The target was a bacterial plasmid stabilization protein, or possibly one domain of it: MKIVFKESFVKRLENQLRFIAKDKPKAARKFKKDVLIKIKTIATNPYLYRKSIYFEDESIRDLIFRGYTIVYRITKKQIEVFGFVKYQEKSVD

The starting design was a helical minibinder of 89 residues: MSELERRLRELLASVDEPSAARAEERRAVARGIAEDPEDNYRLGRMFQLALQMFGDPRLSEATDALGDALFRGSSPEAVRRALRRLAEQ

A model of the two together, with the target as the first chain:
């Protein structure tokens, strides 16, 4: 199944990578590589990761990776990766 | 479920239907969340994610400002300021 990256996701990821790279450029490059590899696993099993805690829609899933949540939507045609947020325990209280 | 949360979820259900009516509803929801006397981090996060899913490039900077306030764990007032900015666009 095809994966589409929404422009807003790309901007958020790039902004965060630049923030990390200011102090740890090697860590930022490794994070980018690792997260993209992790996202590719969605193509083989779109329902692998948990239902999103932000939406009451089973087609919207949360991939949690190294303190971040990547939010994606499964449609009939494609997987849309649209959300990039910091993993946060407190804000759901 | 609060009325604000219901309206926000309705915006999400219409992801393929951009319109002037949707823009007015978006602004009203942003204003409502900003004026909510309770902790609005959860609704603000959902709103940010809805904006990212719609992908309106005209809102890109304001959406980023909201996301930055939420990412930094900023004060509720910083989140409210970002939401008020979105309510005006």
């Amino acid at each position: 199944m095809k994966i589409v990256f929404k422009e807003s996701f790309v901007k958020r990821l790039e902004n965060q990578l630049r923030f990390i790279a200011k102090d740890k450029p090697k860590a930022a490059r490794k994070f980018k590589k690792d997260v993209l590899i992790k996202i590719k696993t969605i193509a083989t099993n779109p329902y692998l990761y948990r239902k999103s805690i932000y939406f009451e829609d089973e087609s919207i899933r949360d991939l949690i990776f190294r303190g971040y949540t990547i939010v994606y939507r499964i449609t009939k045609k494609q997987i849309e990766v649209f959300g990039f947020v910091k993993y946060q325990e407190k804000s759901v209280d | 479920m609060s009325e604000l949360e219901r309206r926000l979820r309705e915006l999400l259900a219409s992801v393929d239907e951009p319109s002037a009516a949707r823009a007015e509803e978006r602004r009203a929801v942003a204003r409502g969340i900003a004026e909510d006397p309770e902790d609005n981090y959860r609704l603000g996060r959902m709103f940010q994610l809805a904006l990212q899913m719609f992908g309106d490039p005209r809102l890109s900077e304001a959406t980023d400002a909201l996301g930055d306030a939420l990412f930094r764990g900023s004060s509720p007032e910083a989140v409210r300021r970002a939401l008020r900015r979105l309510a005006e666009q």

The site centred on target strands carrying Val71, Phe82, Gly83, Phe84 and Val85, together with a loop carrying Tyr54, Phe55 and Glu56. A target helix added the polar Ser8, Lys11 and Arg12. The binder met this surface with helices 1, 3 and 4. All structures and outcomes here were computed from models of the interface, and none was measured.

The first design carried R9N, in binder helix 1, where Arg9 lay against the target's Glu56. The edit was predicted to be neutral and was not kept. Asn9 only grazed Glu56, which suggested that the long, positive side chain contributed little in this pose.

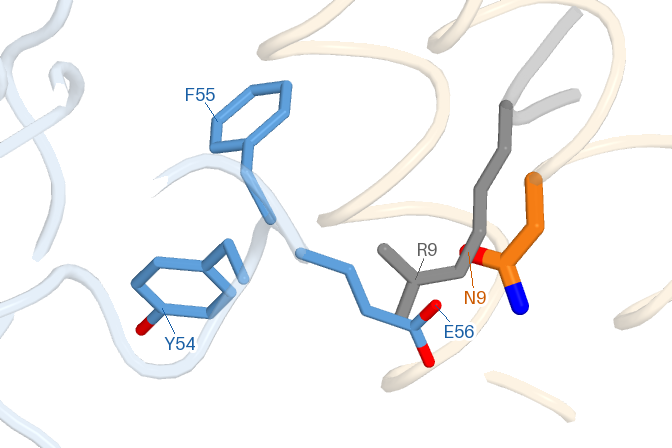
R9N beside the target's Tyr54, Phe55 and Glu56, with the old side chain in gray, the new one in orange and target residues in blue. The close-ups each come from a single predicted structure, whose polar contacts are dashed; the description keeps to bonds found in a majority of the models.

G67D replaced a helix 4 glycine that just brushed the target's Arg12. This design was predicted to bind more weakly than the start. It could not be placed reliably on the target, so no contacts explained the result. Although aspartate can pair with arginine, there may have been too little room for it.

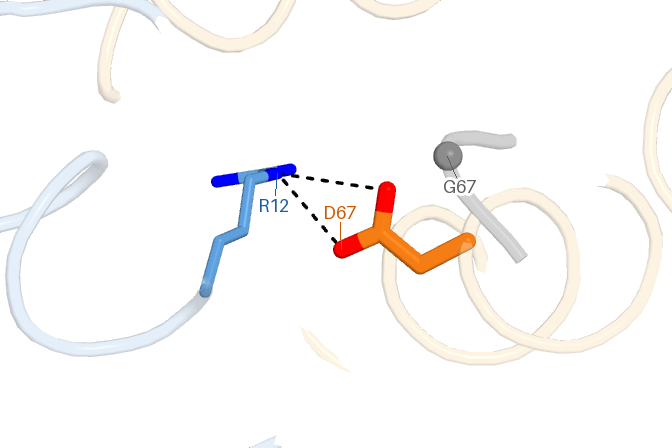
G67D shown with the target's Arg12.

L49W changed Leu49 in helix 3, which nestled among the target's Tyr54, Phe55, Val71, Gly83 and Val85. The result was a large predicted loss against the start, with no dependable model of the complex. Tryptophan is hydrophobic too, but its rigid double ring was probably too big for the space.

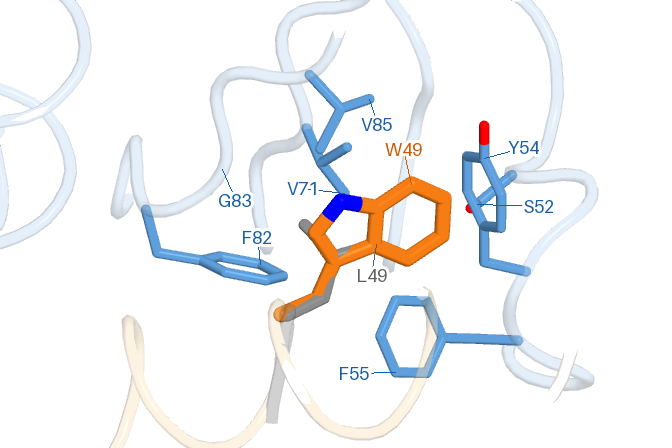
L49W laid onto the earlier pose, among target residues including Tyr54, Phe55, Val71 and Val85.

R9P returned to the binder arginine beside the target's Glu56. Binding was predicted to be far weaker than for the start, and the pose was uncertain. Since asparagine had been tolerated here, the likely cause lay in the backbone: proline lacks the amide hydrogen that helical bonding requires and may have distorted helix 1.

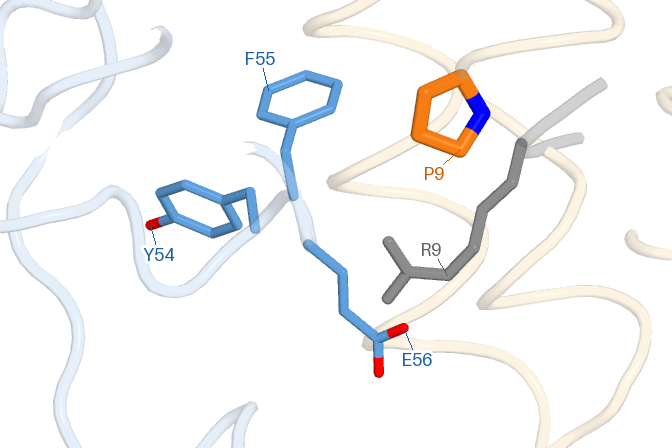
R9P laid onto the earlier pose, near the target's Tyr54, Phe55 and Glu56.

L49K put lysine in place of the leucine lying between the target's aromatic loop and its strands. The edit was predicted to be strongly deleterious relative to the start, and no trustworthy pose emerged. Burying a charge among nonpolar groups means stripping away its water with little in return, a plausible cost here.

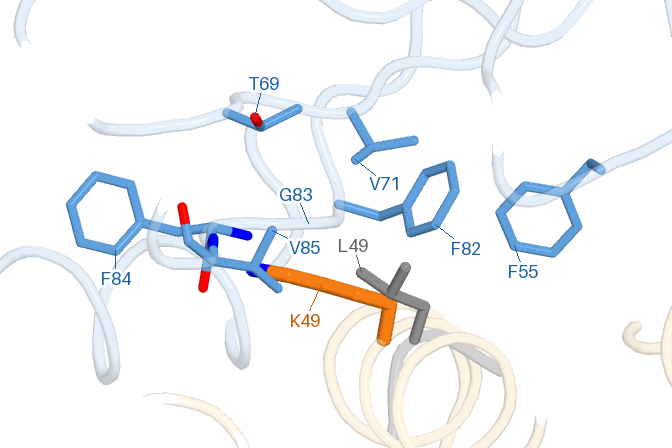
L49K laid onto the earlier pose, with target residues including Phe55, Val71, Phe82 and Val85.

L49D gave the same position, facing the target's Phe55 and Val71, a short acidic side chain. This design was predicted to bind far more weakly than the start, and its placement was also unresolved. With both signs of charge disfavored, the patch appeared to need a nonpolar partner.

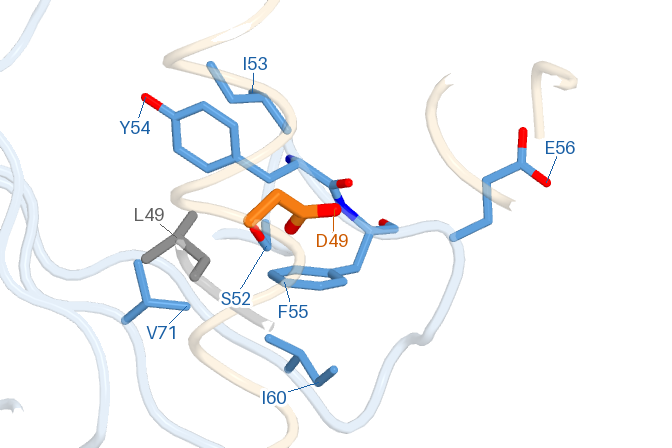
L49D laid onto the earlier pose, with target residues including Tyr54, Phe55, Glu56 and Val71.

F71A removed a helix 4 ring that rested on the target's Tyr68, Phe84 and Val85. Predicted binding was about unchanged, and the start remained the best design so far. In a shifted pose, Ala71 met the target's Lys86, while the target's Arg12 lost its salt bridge to binder Asp68 and gained contact with binder Gln52. The rearrangement may have made up for the missing ring.

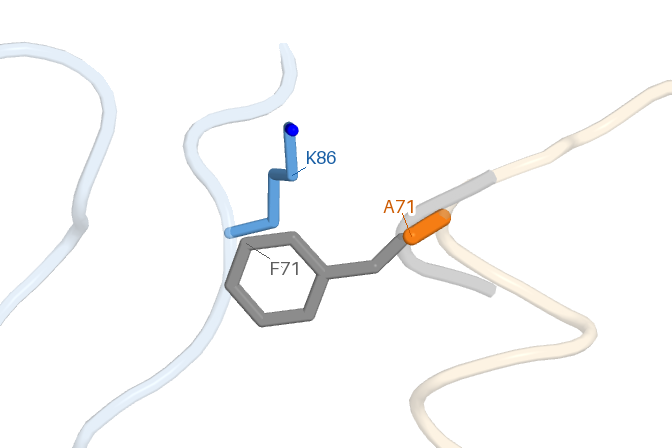
F71A beside the target's Lys86, with the old binder laid onto the new pose.

N40L altered a helix 3 asparagine that had no persistent contact with the target. The design was predicted to bind more tightly than the start, and the edit was carried forward. Leu40 made no lasting contact either, so the interface did not explain the gain. Leucine favors helices more than asparagine does and might have steadied helix 3.

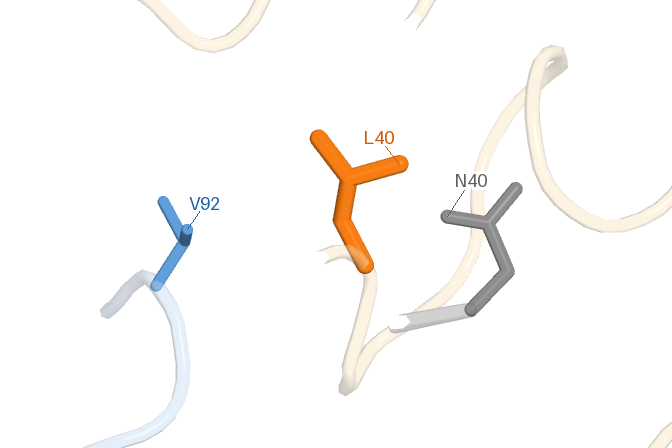
N40L shown with the target's Val92.

D39R, made on the N40L design, reversed the charge of the adjacent binder loop residue, which also lacked any stable target contact. It was predicted to be beneficial, making N40L+D39R the best design so far. Arg39 formed no regular contact itself, but the pose moved. Binder Leu12 reached the target's Arg73 and Phe82, and binder Tyr41 met the target's Asp93, while binder Gln48 lost a hydrogen bond to the backbone of target Phe84. The benefit was presumably indirect.

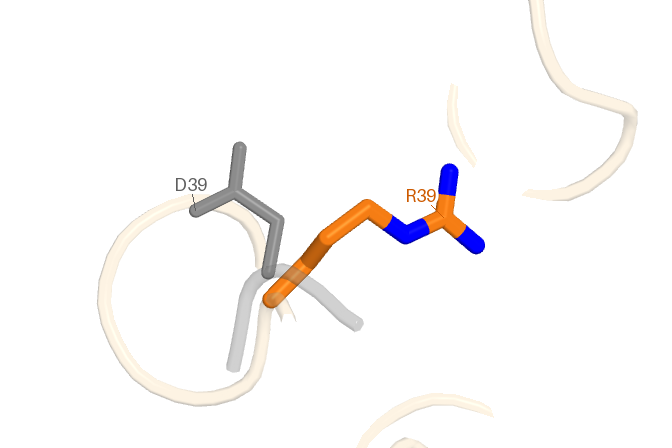
D39R with the old binder laid onto the new pose and no target residue near enough to draw.

Q52T changed a helix 3 glutamine that leaned on the target's Arg12, hydrogen-bonded to the backbone of target Phe84, and used its own backbone to bond to target Ser8. A large predicted loss followed relative to N40L+D39R. Thr52 touched the target's Phe82 instead, and the pose shifted, pulling binder Leu12 off its partners. Threonine was probably too short to span glutamine's contacts, and new salt bridges elsewhere did not compensate.

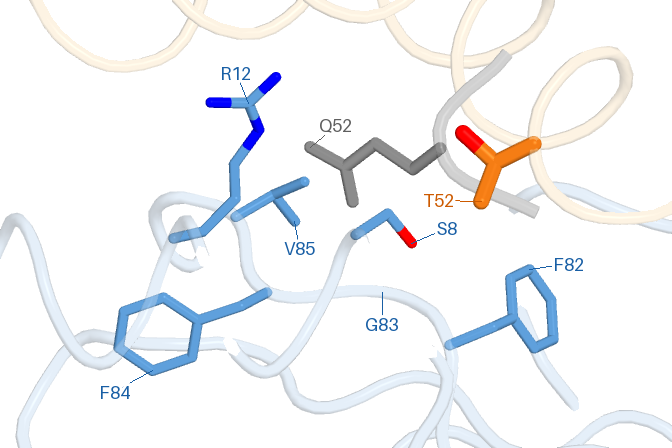
Q52T among target residues including Ser8, Arg12, Phe82 and Phe84.

R45G removed the side chain of helix 3's Arg45, which in the best design so far lay against the target's Tyr54. The variant was predicted to bind much more weakly. Gly45 scarcely reached Tyr54, and the binder moved, giving up the contacts that its Leu12 and Tyr41 had gained with D39R. Both lost packing and a more flexible helix could have contributed.

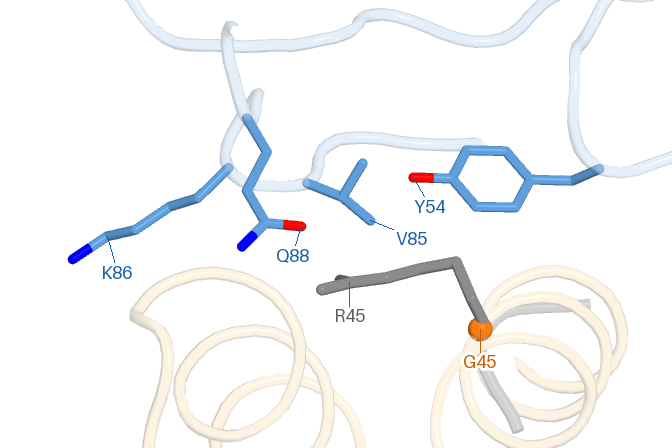
R45G with the target's Tyr54, Val85, Lys86 and Gln88.

R45L exchanged the same arginine, next to the target's Tyr54, for leucine. Against N40L+D39R, this too was predicted to be strongly deleterious. Leu45 settled against the target's Gln88 in an altered pose, and the same Leu12 and Tyr41 contacts disappeared. Because leucine suits a helix, flexibility alone could not account for both results at this position. Arginine's reach or its polar tip probably mattered.

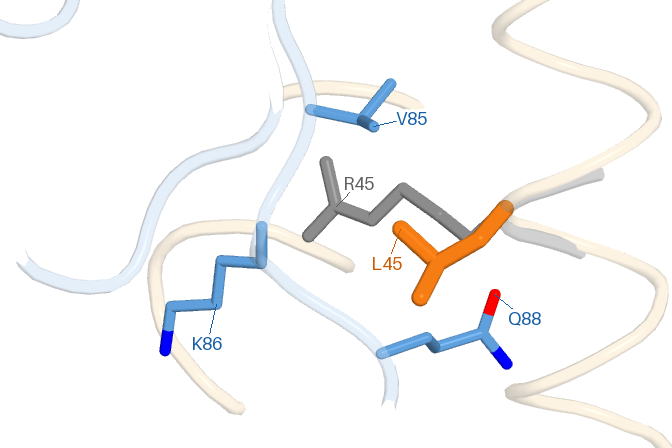
R45L near the target's Val85, Lys86 and Gln88, with the old binder laid onto the new pose.

L49Y revisited binder Leu49, which now contacted the target's Tyr54, Phe55, Val71, Phe82 and Val85. The predicted loss against the best design so far was large. Tyr49 hydrogen-bonded to the target's Ser52 and Asp62 and kept some packing, but left Val71 and Phe82 as the binder shifted. As with tryptophan, the ring seemed too bulky for leucine's place, and added hydrogen bonds did not offset the change in fit.

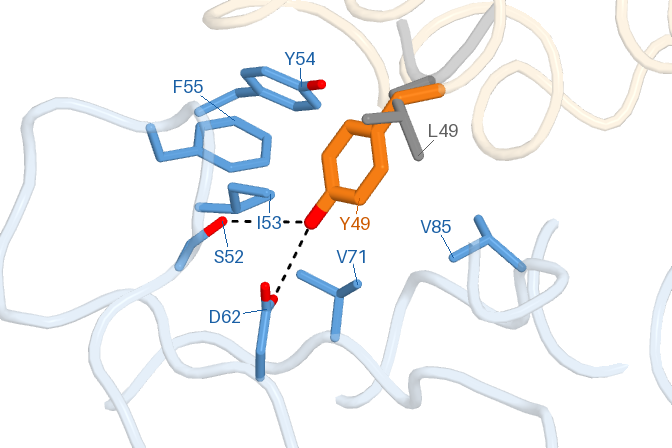
L49Y with target residues including Ser52, Tyr54, Phe55 and Asp62, the old binder laid onto the new pose.

L12Q changed a helix 1 leucine that touched the target's Phe55, Ile60 and Phe82 and bonded through its backbone to target Arg73. The design was predicted to bind far more tightly than N40L+D39R, and the edit was kept. Gln12 stayed against Phe55 and added a hydrogen bond to the backbone of target Tyr54. Salt bridges formed from binder Arg9 to target Glu56 and from binder Asp16 to target Arg73, although some contacts elsewhere were lost. Glutamine likely suited this spot because its methylene groups could cover a ring while its amide satisfied the loop backbone.

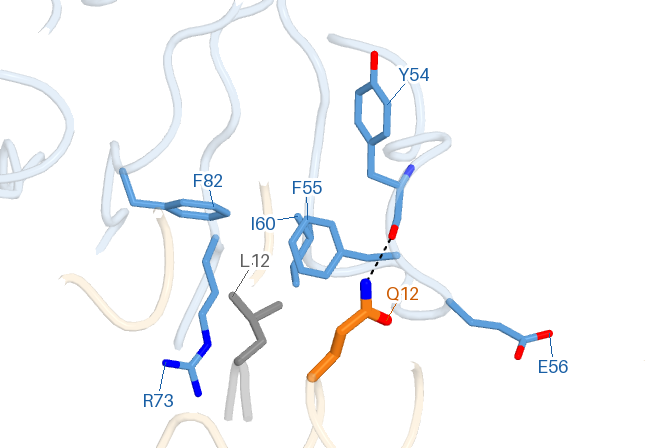
L12Q among target residues including Tyr54, Phe55, Glu56 and Arg73.

A50Y, made on L12Q+D39R+N40L, enlarged a helix 3 alanine that made only glancing contact with the target's Phe55. It was predicted to be deleterious and was dropped. Tyr50 engaged Phe55 no better, and binder Met46 lost its contact with the target's Tyr54. The ring may have disturbed that neighbor, one helical turn away, without adding useful packing.

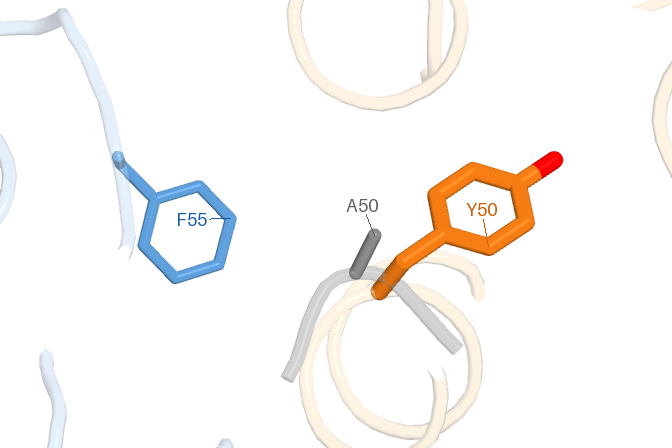
A50Y beside the target's Phe55.

M53L replaced a helix 3 methionine lying against the target's Phe55 and Phe82. Binding was predicted to be weaker than for the best design so far. Leu53 kept both partners, reached the target's Arg73 and bonded through its backbone to target Lys6, so the contacts gave no clear explanation. Flexible, unbranched methionine may simply have fitted the rings better.

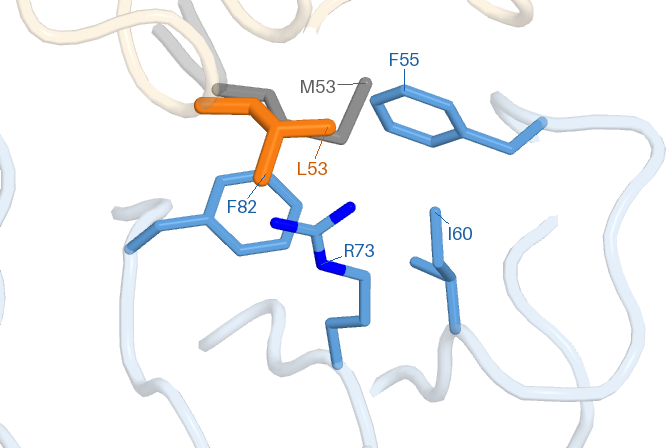
M53L with the target's Phe55, Ile60, Arg73 and Phe82.

The best design overall was L12Q+D39R+N40L, which had a confidently modelled interface and was predicted to bind far more tightly than the start: MSELERRLRELQASVDEPSAARAEERRAVARGIAEDPERLYRLGRMFQLALQMFGDPRLSEATDALGDALFRGSSPEAVRRALRRLAEQ

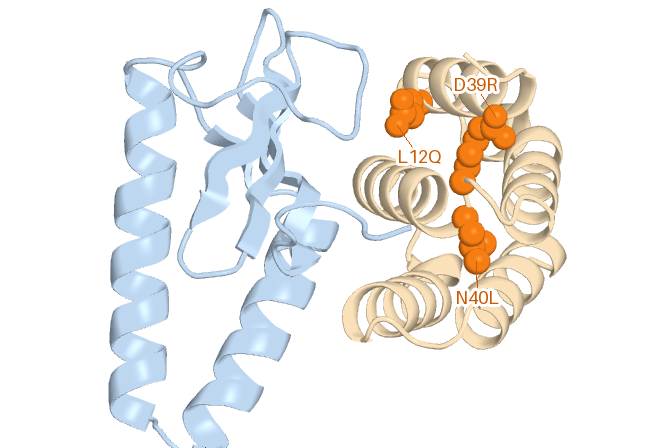
The whole final complex, with the target in pale blue, the binder in pale orange and the side chains that differ from the start as orange spheres.

For this target, the predictions favored a closely fitted hydrophobic centre on binder helix 3. Leucine at position 49 covered the target's Tyr54, Phe55, Val71 and Val85, supported by methionine at 53 and a small residue at 50. Around that centre they favored long polar side chains able both to pack and to hydrogen-bond: binder Gln12 at the target's Tyr54 and Phe55, binder Arg45 at the target's Tyr54 and Gln88, and binder Gln52 at the target's Arg12 and Phe84 backbone. Binder Leu40 and Arg39 were also preferred, apparently for indirect reasons, while positions 9 and 71 tolerated asparagine and alanine, respectively, in the starting design.

The predictions disfavored charges or large rings at binder position 49, the shorter side chains tried at 45 and 52, tyrosine at 50, leucine at 53, aspartate at 67 and proline at 9. What they favored was a compact nonpolar anchor, flanked by polar side chains long enough to reach the target's backbone and loops.